# Minibinder mutations against a PRD domain-containing protein

The target is a PRD domain-containing protein from Erysipelotrichaceae.

Target sequence: MDFTERLNLYLEGGMIQPDDVADVQAIITMFDQKYHIVLQEENADTFIAHLCAAFGRSATGEEVEPLPPEVKAELEGLDSYPQSLQMLKDVMAATRNRLNPTEQDYALLHINNLIARLAEGCGN

Starting binder sequence: SRRERIERLKRLIVLATEEIEENEEDAKNFPGRRVSLAAVRRFKKVRAVLEQKLREEEAAEAS

The two are predicted to dock like this:
């Protein structure tokens, strides 16, 4: 299932703007082309939802609380963390560098969750 | 067309309601999860915008 309905919900509901939709599409294309990962509702719904919410926060200057230190430590200890840092760099490029450091930490959490979900699928 | 816009808005309002209900359930199962409560507030705002747009489209159709 692609993200058409989710993006329509967020756009029509005023959470995001057309330029934000374009950035999300660029991320989807980049993951497919560079990493051979097809982002879908089944594997990346929370990642896309977070990016869209972060775009809305960036537009209004709203900030979120930092990732709890124990969660950040667990994230940094994951075997997939170095790979997720590279993916984050590409996400930043596709989103015109609009994610502040706290939002980048949350994006890393979602990217590592994506990697874990894909590894579970490969295990069968 | 106006009819297509009305049907799309109705579908989006259903989707927003499902997001609200899912996050409300998460908040009940994990009390103190600020992320779930923030999401409820966000999607209620999204739904209110959609409901206003629907009211405007239905009023224009009736005129």
């Amino acid at each position: 299932m692609d993200f058409t309905e989710r993006l329509n919900l967020y756009l029509e509901g005023g959470m995001i703007q057309p330029d934000d939709v374009a950035d999300v599409q660029a991320i989807i294309t980049m993951f497919d082309q560079k990493y051979h990962i097809v982002l879908q509702e089944e594997n990346a719904d929370t990642f896309i939802a977070h990016l869209c919410a972060a775009f809305g926060r960036s537009a209004t200057g709203e900030e979120v609380e930092p990732l709890p230190p124990e969660v950040k430590a667990e994230l940094e200890g994951l075997d997939s963390y170095p790979q997720s840092l590279q993916m984050l760099k590409d996400v930043m490029a596709a989103t015109r560098n609009r994610l502040n450091p706290t939002e980048q930490d949350y994006a890393l959490l979602h990217i590592n969750n994506l990697i874990a979900r894909l590894a579970e699928g490969c295990g069968n | 067309s106006r009819r297509e816009r009305i049907e799309r808005l109705k579908r989006l309002i259903v989707l927003a309601t499902e997001e609200i209900e899912e996050n409300e359930e998460d908040a009940k199962n994990f009390p103190g999860r600020r992320v779930s409560l923030a999401a409820v507030r966000r999607f209620k705002k999204v739904r209110a915008v959609l409901e206003q747009k629907l009211r405007e489209e239905e009023a224009a159709e009736a005129s």

All structures and outcomes here are computational predictions, and none has been confirmed by experiment.

1. R11K, in the binder's first helix, makes the modelled interface deteriorate. In the parent sequence, R11 forms a salt bridge with target E5. Lysine keeps the charge but has less reach and lacks arginine's broad hydrogen-bonding tip. That may matter, although the mutant cannot be placed reliably enough to check.

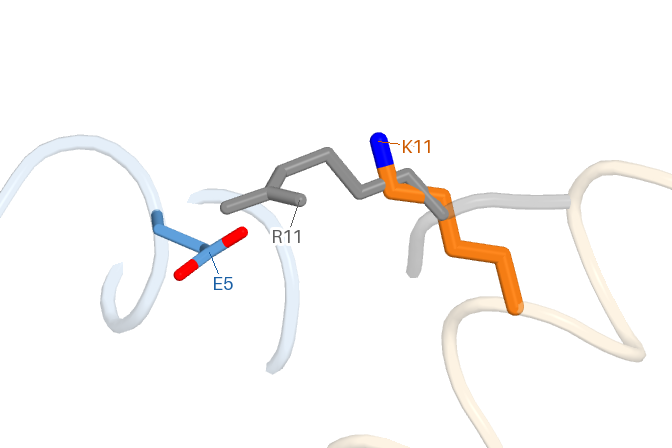
R11K beside target E5, with the old side chain in gray, the new one in orange and the target residue in blue. Only one of the repeated predictions is pictured each time, with dashes for its possible hydrogen bonds; the discussion ignores those that don't recur across predictions.

2. With R11P, the modelled interface deteriorates. Proline cannot form the salt bridge to target E5 and tends to disrupt helices. Either effect could contribute, but the prediction gives no dependable binding position.

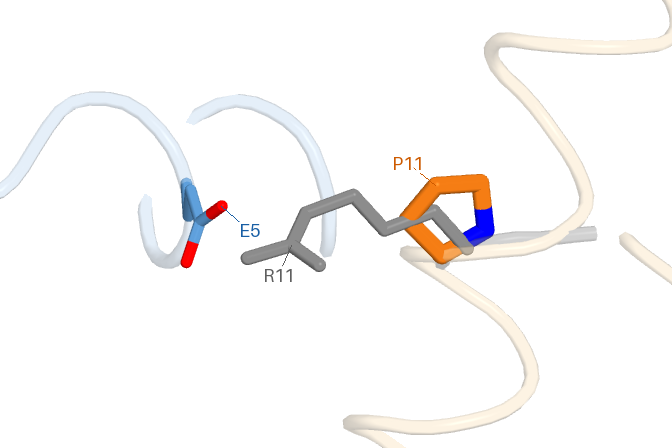
R11P near target E5, with the mutant overlaid on the parent's pose.

3. The modelled interface deteriorates with L50E, in the binder's second helix. L50 rests against target E12 and G13, so the mutation would put a negative charge beside an acidic side chain. Repulsion is a plausible cause, though the mutant's own contacts are uncertain.

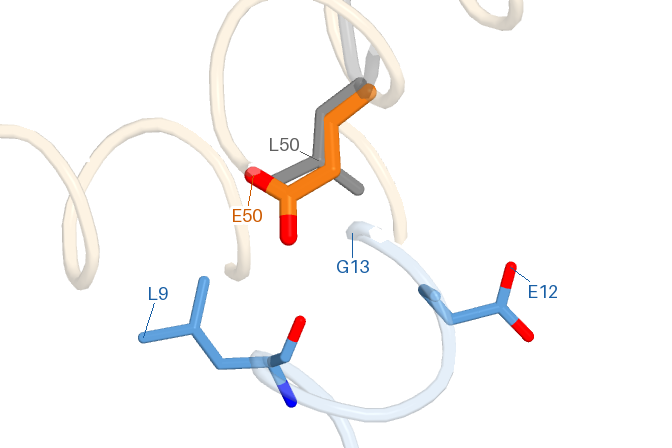
L50E superimposed on the parent's pose, with target L9, E12 and G13.

4. R11N and L12I together cause the modelled interface to deteriorate. Asparagine lacks the charge that pairs with target E5, and isoleucine reshapes a first-helix side chain that lies against target N8, L9 and E12. No trustworthy complex emerges, and the effects cannot be separated.

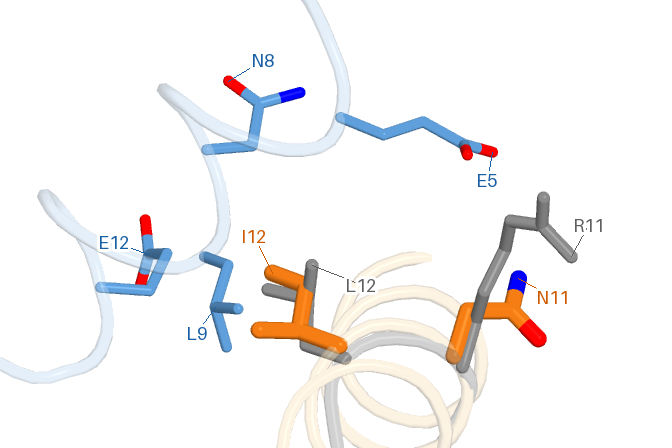
R11N and L12I overlaid on the parent's pose, with target E5, N8, L9 and E12.

5. Combining E19L with K53E makes the modelled interface deteriorate. In the parent, first-helix E19 pairs with target R6, while second-helix K53 forms a salt bridge with target E12 and a hydrogen bond to its backbone. Removing one charge and reversing the other probably spoils this complementarity, but the mutant's placement is unresolved.

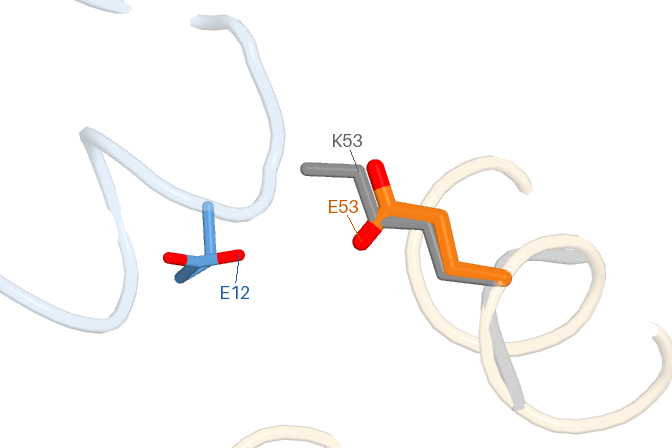
K53E beside target E12, with the mutant set onto the parent's pose.

6. For L15Q with F43Y, the modelled interface deteriorates. Binder L15, on the first helix, touches target E5, and binder F43, on the second, lies against target Y10 and M15. Both replacements add polarity that may suit this packing poorly. Without a reliable model of the complex, the cause stays open.

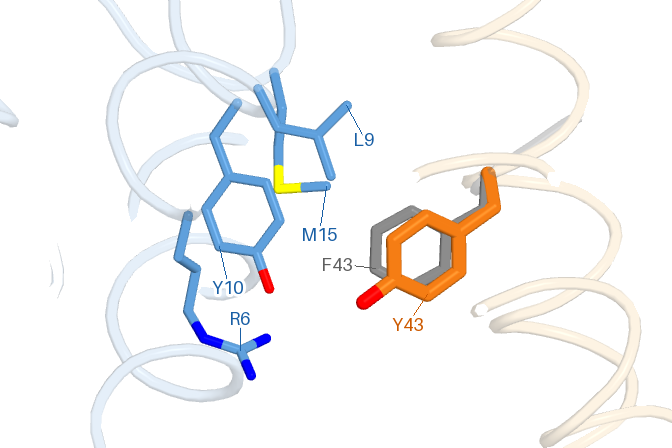
F43Y superimposed on the parent's pose, among target R6, L9, Y10 and M15.

7. V46A improves the modelled interface greatly, and this mutant becomes the parent sequence. On the second helix, V46 contacts target L9, G13 and M15, whereas alanine touches only G13 and M15. Binder F43 now reaches target L9, and binder R42 leaves target M15. A smaller side chain that also favors helices probably lets the binder settle more comfortably against this surface.

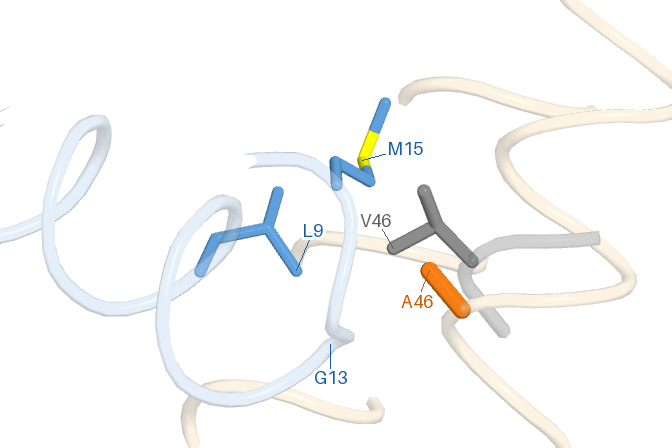
V46A with target L9, G13 and M15.

8. With V35E and R42Q, the modelled interface improves, and both second-helix mutations are carried forward. V35 has no consistent partner, but E35 hydrogen-bonds to target H50 and H110, lies against H50 and Y106, and forms a salt bridge with R57. Binder R42 holds a positive charge near that same arginine, whereas Q42 hydrogen-bonds to it and to the backbone of target A53, touching both residues. Elsewhere, binder A16, P31 and R34 gain packing with target L9, V71 and E65, respectively, while binder F43 loses target L9 and binder A46 loses target M15. Better charge matching around target R57 is a likely explanation, though neither mutation can take the credit alone.

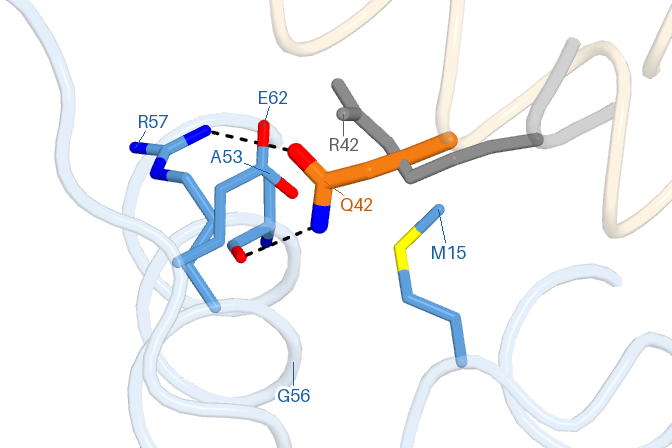
R42Q with target M15, A53, G56, R57 and E62.

9. E35L makes the modelled interface deteriorate sharply. Leucine still touches target H50 and Y106 and adds V64, but it gives up the hydrogen bonds to H50 and H110 and the salt bridge to R57. Those losses may contribute, as may an awkward fit of leucine's bulk among polar groups, so the result does not show that glutamate is required.

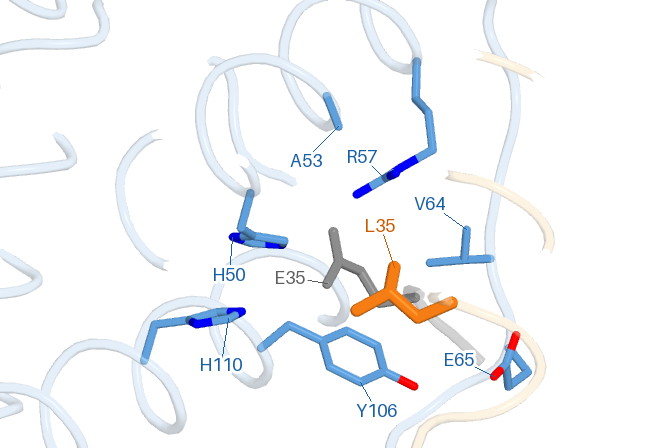
E35L among target H50, R57, V64, Y106 and H110.

10. The modelled interface deteriorates markedly with Q42Y. Tyrosine keeps contact with target A53, leans against M15 and hydrogen-bonds to the M15 backbone, but glutamine's hydrogen bonds to A53 and R57 disappear. Binder A46 regains target M15, while binder E35 loses its salt bridge to target R57. The large ring appears to disturb the polar network around that arginine.

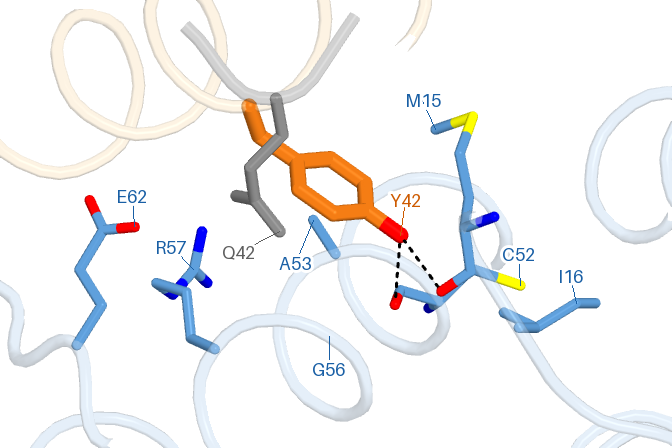
Q42Y with target M15, A53, R57 and nearby residues.

11. F30I, in the binder's loop, leaves the modelled interface essentially unchanged and is not kept. Phenylalanine contacts target H110, whereas isoleucine only grazes target V71. Binder E35 also comes near the like-charged target E103. The ring's contact with the histidine seems to contribute little.

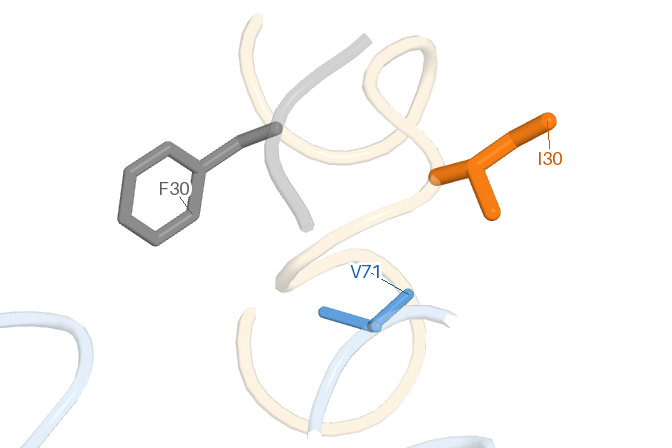
F30I near target V71, with the parent binder overlaid on the mutant's pose.

12. P31A improves the modelled interface and joins the parent sequence. The loop proline touches target V71 and L109, and alanine retains only V71. Other contacts appear: binder E19 meets target Y10, binder N23 hydrogen-bonds to target H50, and binder F30 rests on target P68. Releasing proline's backbone constraint may let the loop and first helix seat better.

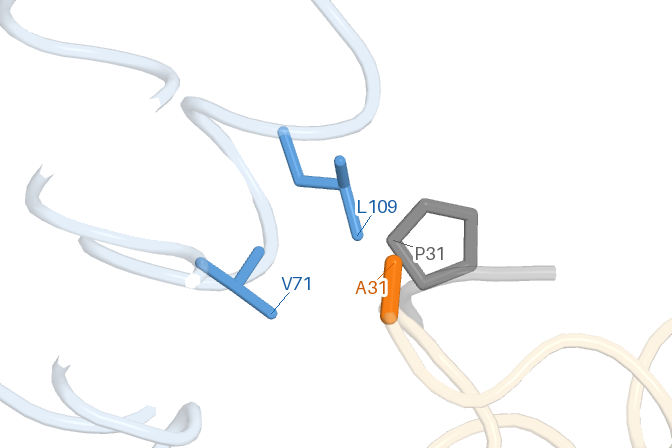
P31A with target V71 and L109.

13. With R34I, the modelled interface holds steady, so the parent sequence stays. Isoleucine preserves this second-helix position's contact with target E65 but loses the hydrogen bond to the target P66 backbone. Binder L15 and L50 gain contacts with target R6 and L9, respectively, while binder F30 loses target P68, E70 and V71. The gains and losses may offset each other.

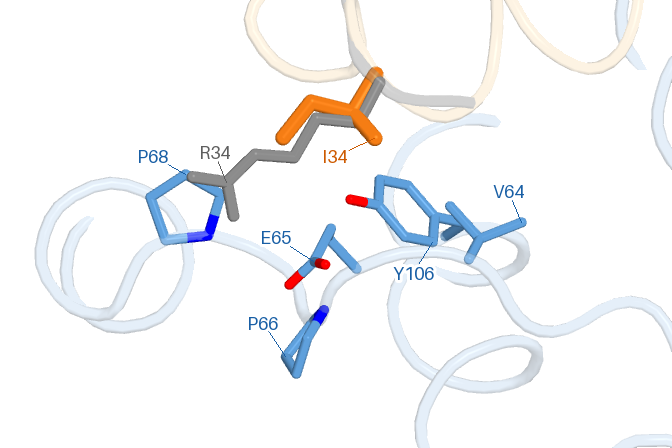
R34I with target V64, E65, P66, P68 and Y106.

14. R8Q makes little difference to the modelled interface and is not carried forward. On the first helix, R8 forms a salt bridge with target E12, whereas glutamine merely brushes target N8. Binder R5 takes over the salt bridge, which may cushion the change. Binder A16, E19 and N23 lose contacts with target L9, Y10 and H50, respectively, at no evident net cost.

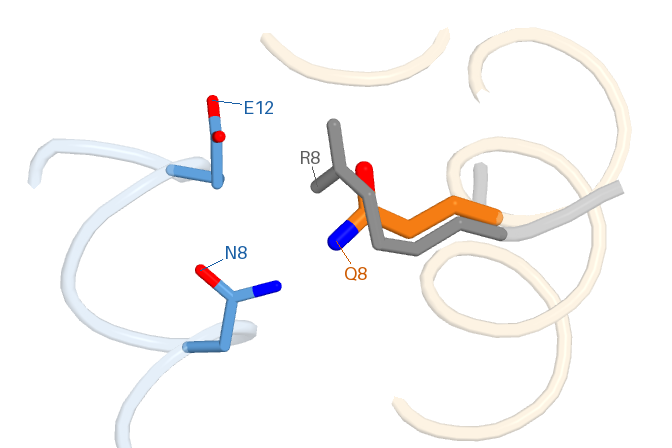
R8Q with target N8 and E12.

15. E35V with F43L leaves the modelled interface about level, and neither is kept. Valine touches target V64 and Y106, giving up glutamate's polar links to H50, H110 and R57. Leucine keeps target M15 but loses Y10. Binder R8 gains target N8, and binder E22 is no longer near the like-charged target D45, while binder N23 and F30 lose target H50 and P68, respectively. The contacts do not fully explain the contrast with E35L. The smaller valine may fit more easily, or F43L may compensate.

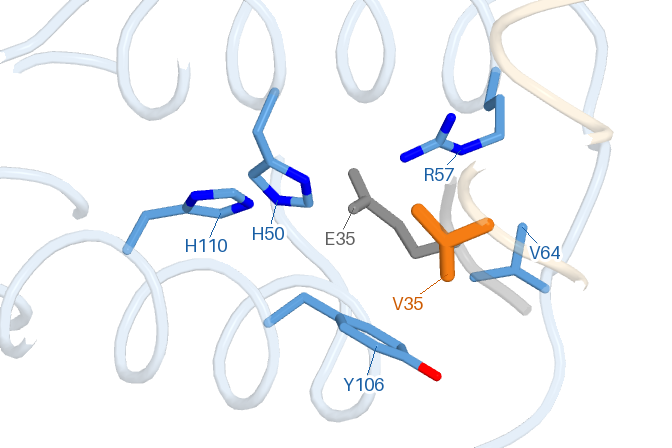
E35V among target H50, R57, V64, Y106 and H110.

16. The modelled interface deteriorates with L15V and V49A. Binder L15 spans target E5 and L9, but valine reaches only E5. On the second helix, position 49 touches target G13 before and after. The lost hydrophobic contact with target L9 is a plausible cause, although neither mutation is tested alone.

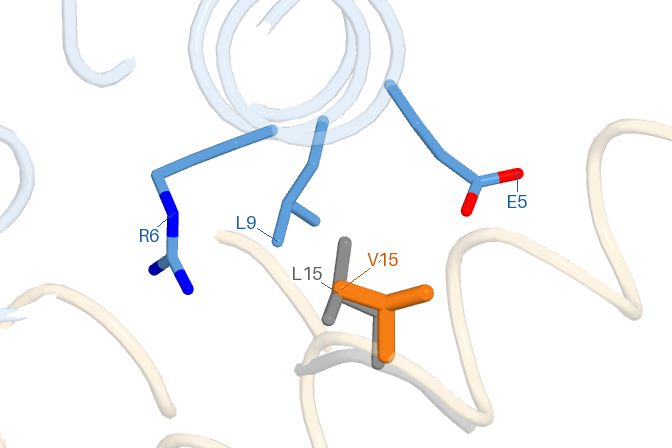
L15V with target E5, R6 and L9.

The best design overall is mutant 12, which carries P31A, V35E, R42Q and V46A. Its modelled interface is greatly improved over the start and is predicted with confidence.

Final binder sequence: SRRERIERLKRLIVLATEEIEENEEDAKNFAGRRESLAAVRQFKKARAVLEQKLREEEAAEAS

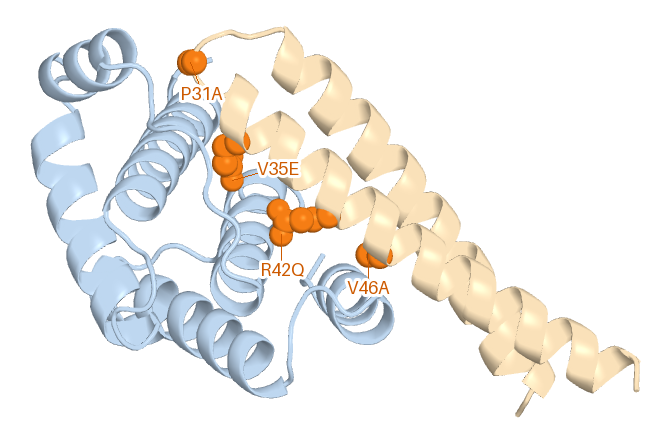
The final complex, with the target in pale blue, the binder in pale orange and the side chains that differ from the start as orange spheres.

The predictions favor a binder that covers target L9, G13 and M15 with nonpolar side chains: L12, L15, F43, V49 and L50, with a small alanine at position 46. Around that patch they favor complementary charges, with binder R11 facing target E5, binder E19 facing target R6, and binder K53 near target E12. Of these binder positions, only 11, 46 and 50 are tested singly.

Near target H50, R57 and H110, the predictions favor binder E35 together with a neutral, hydrogen-bonding Q42, although valine at 35 is tolerated alongside F43L. In the binder's loop, alanine is preferred to proline at 31, while positions 8, 30 and 34 each accept the replacement tried. The binder changes to avoid, on these predictions, are lysine or proline at 11, leucine at 35, a bulky tyrosine at 42, a return to valine at 46 and a negative charge at 50.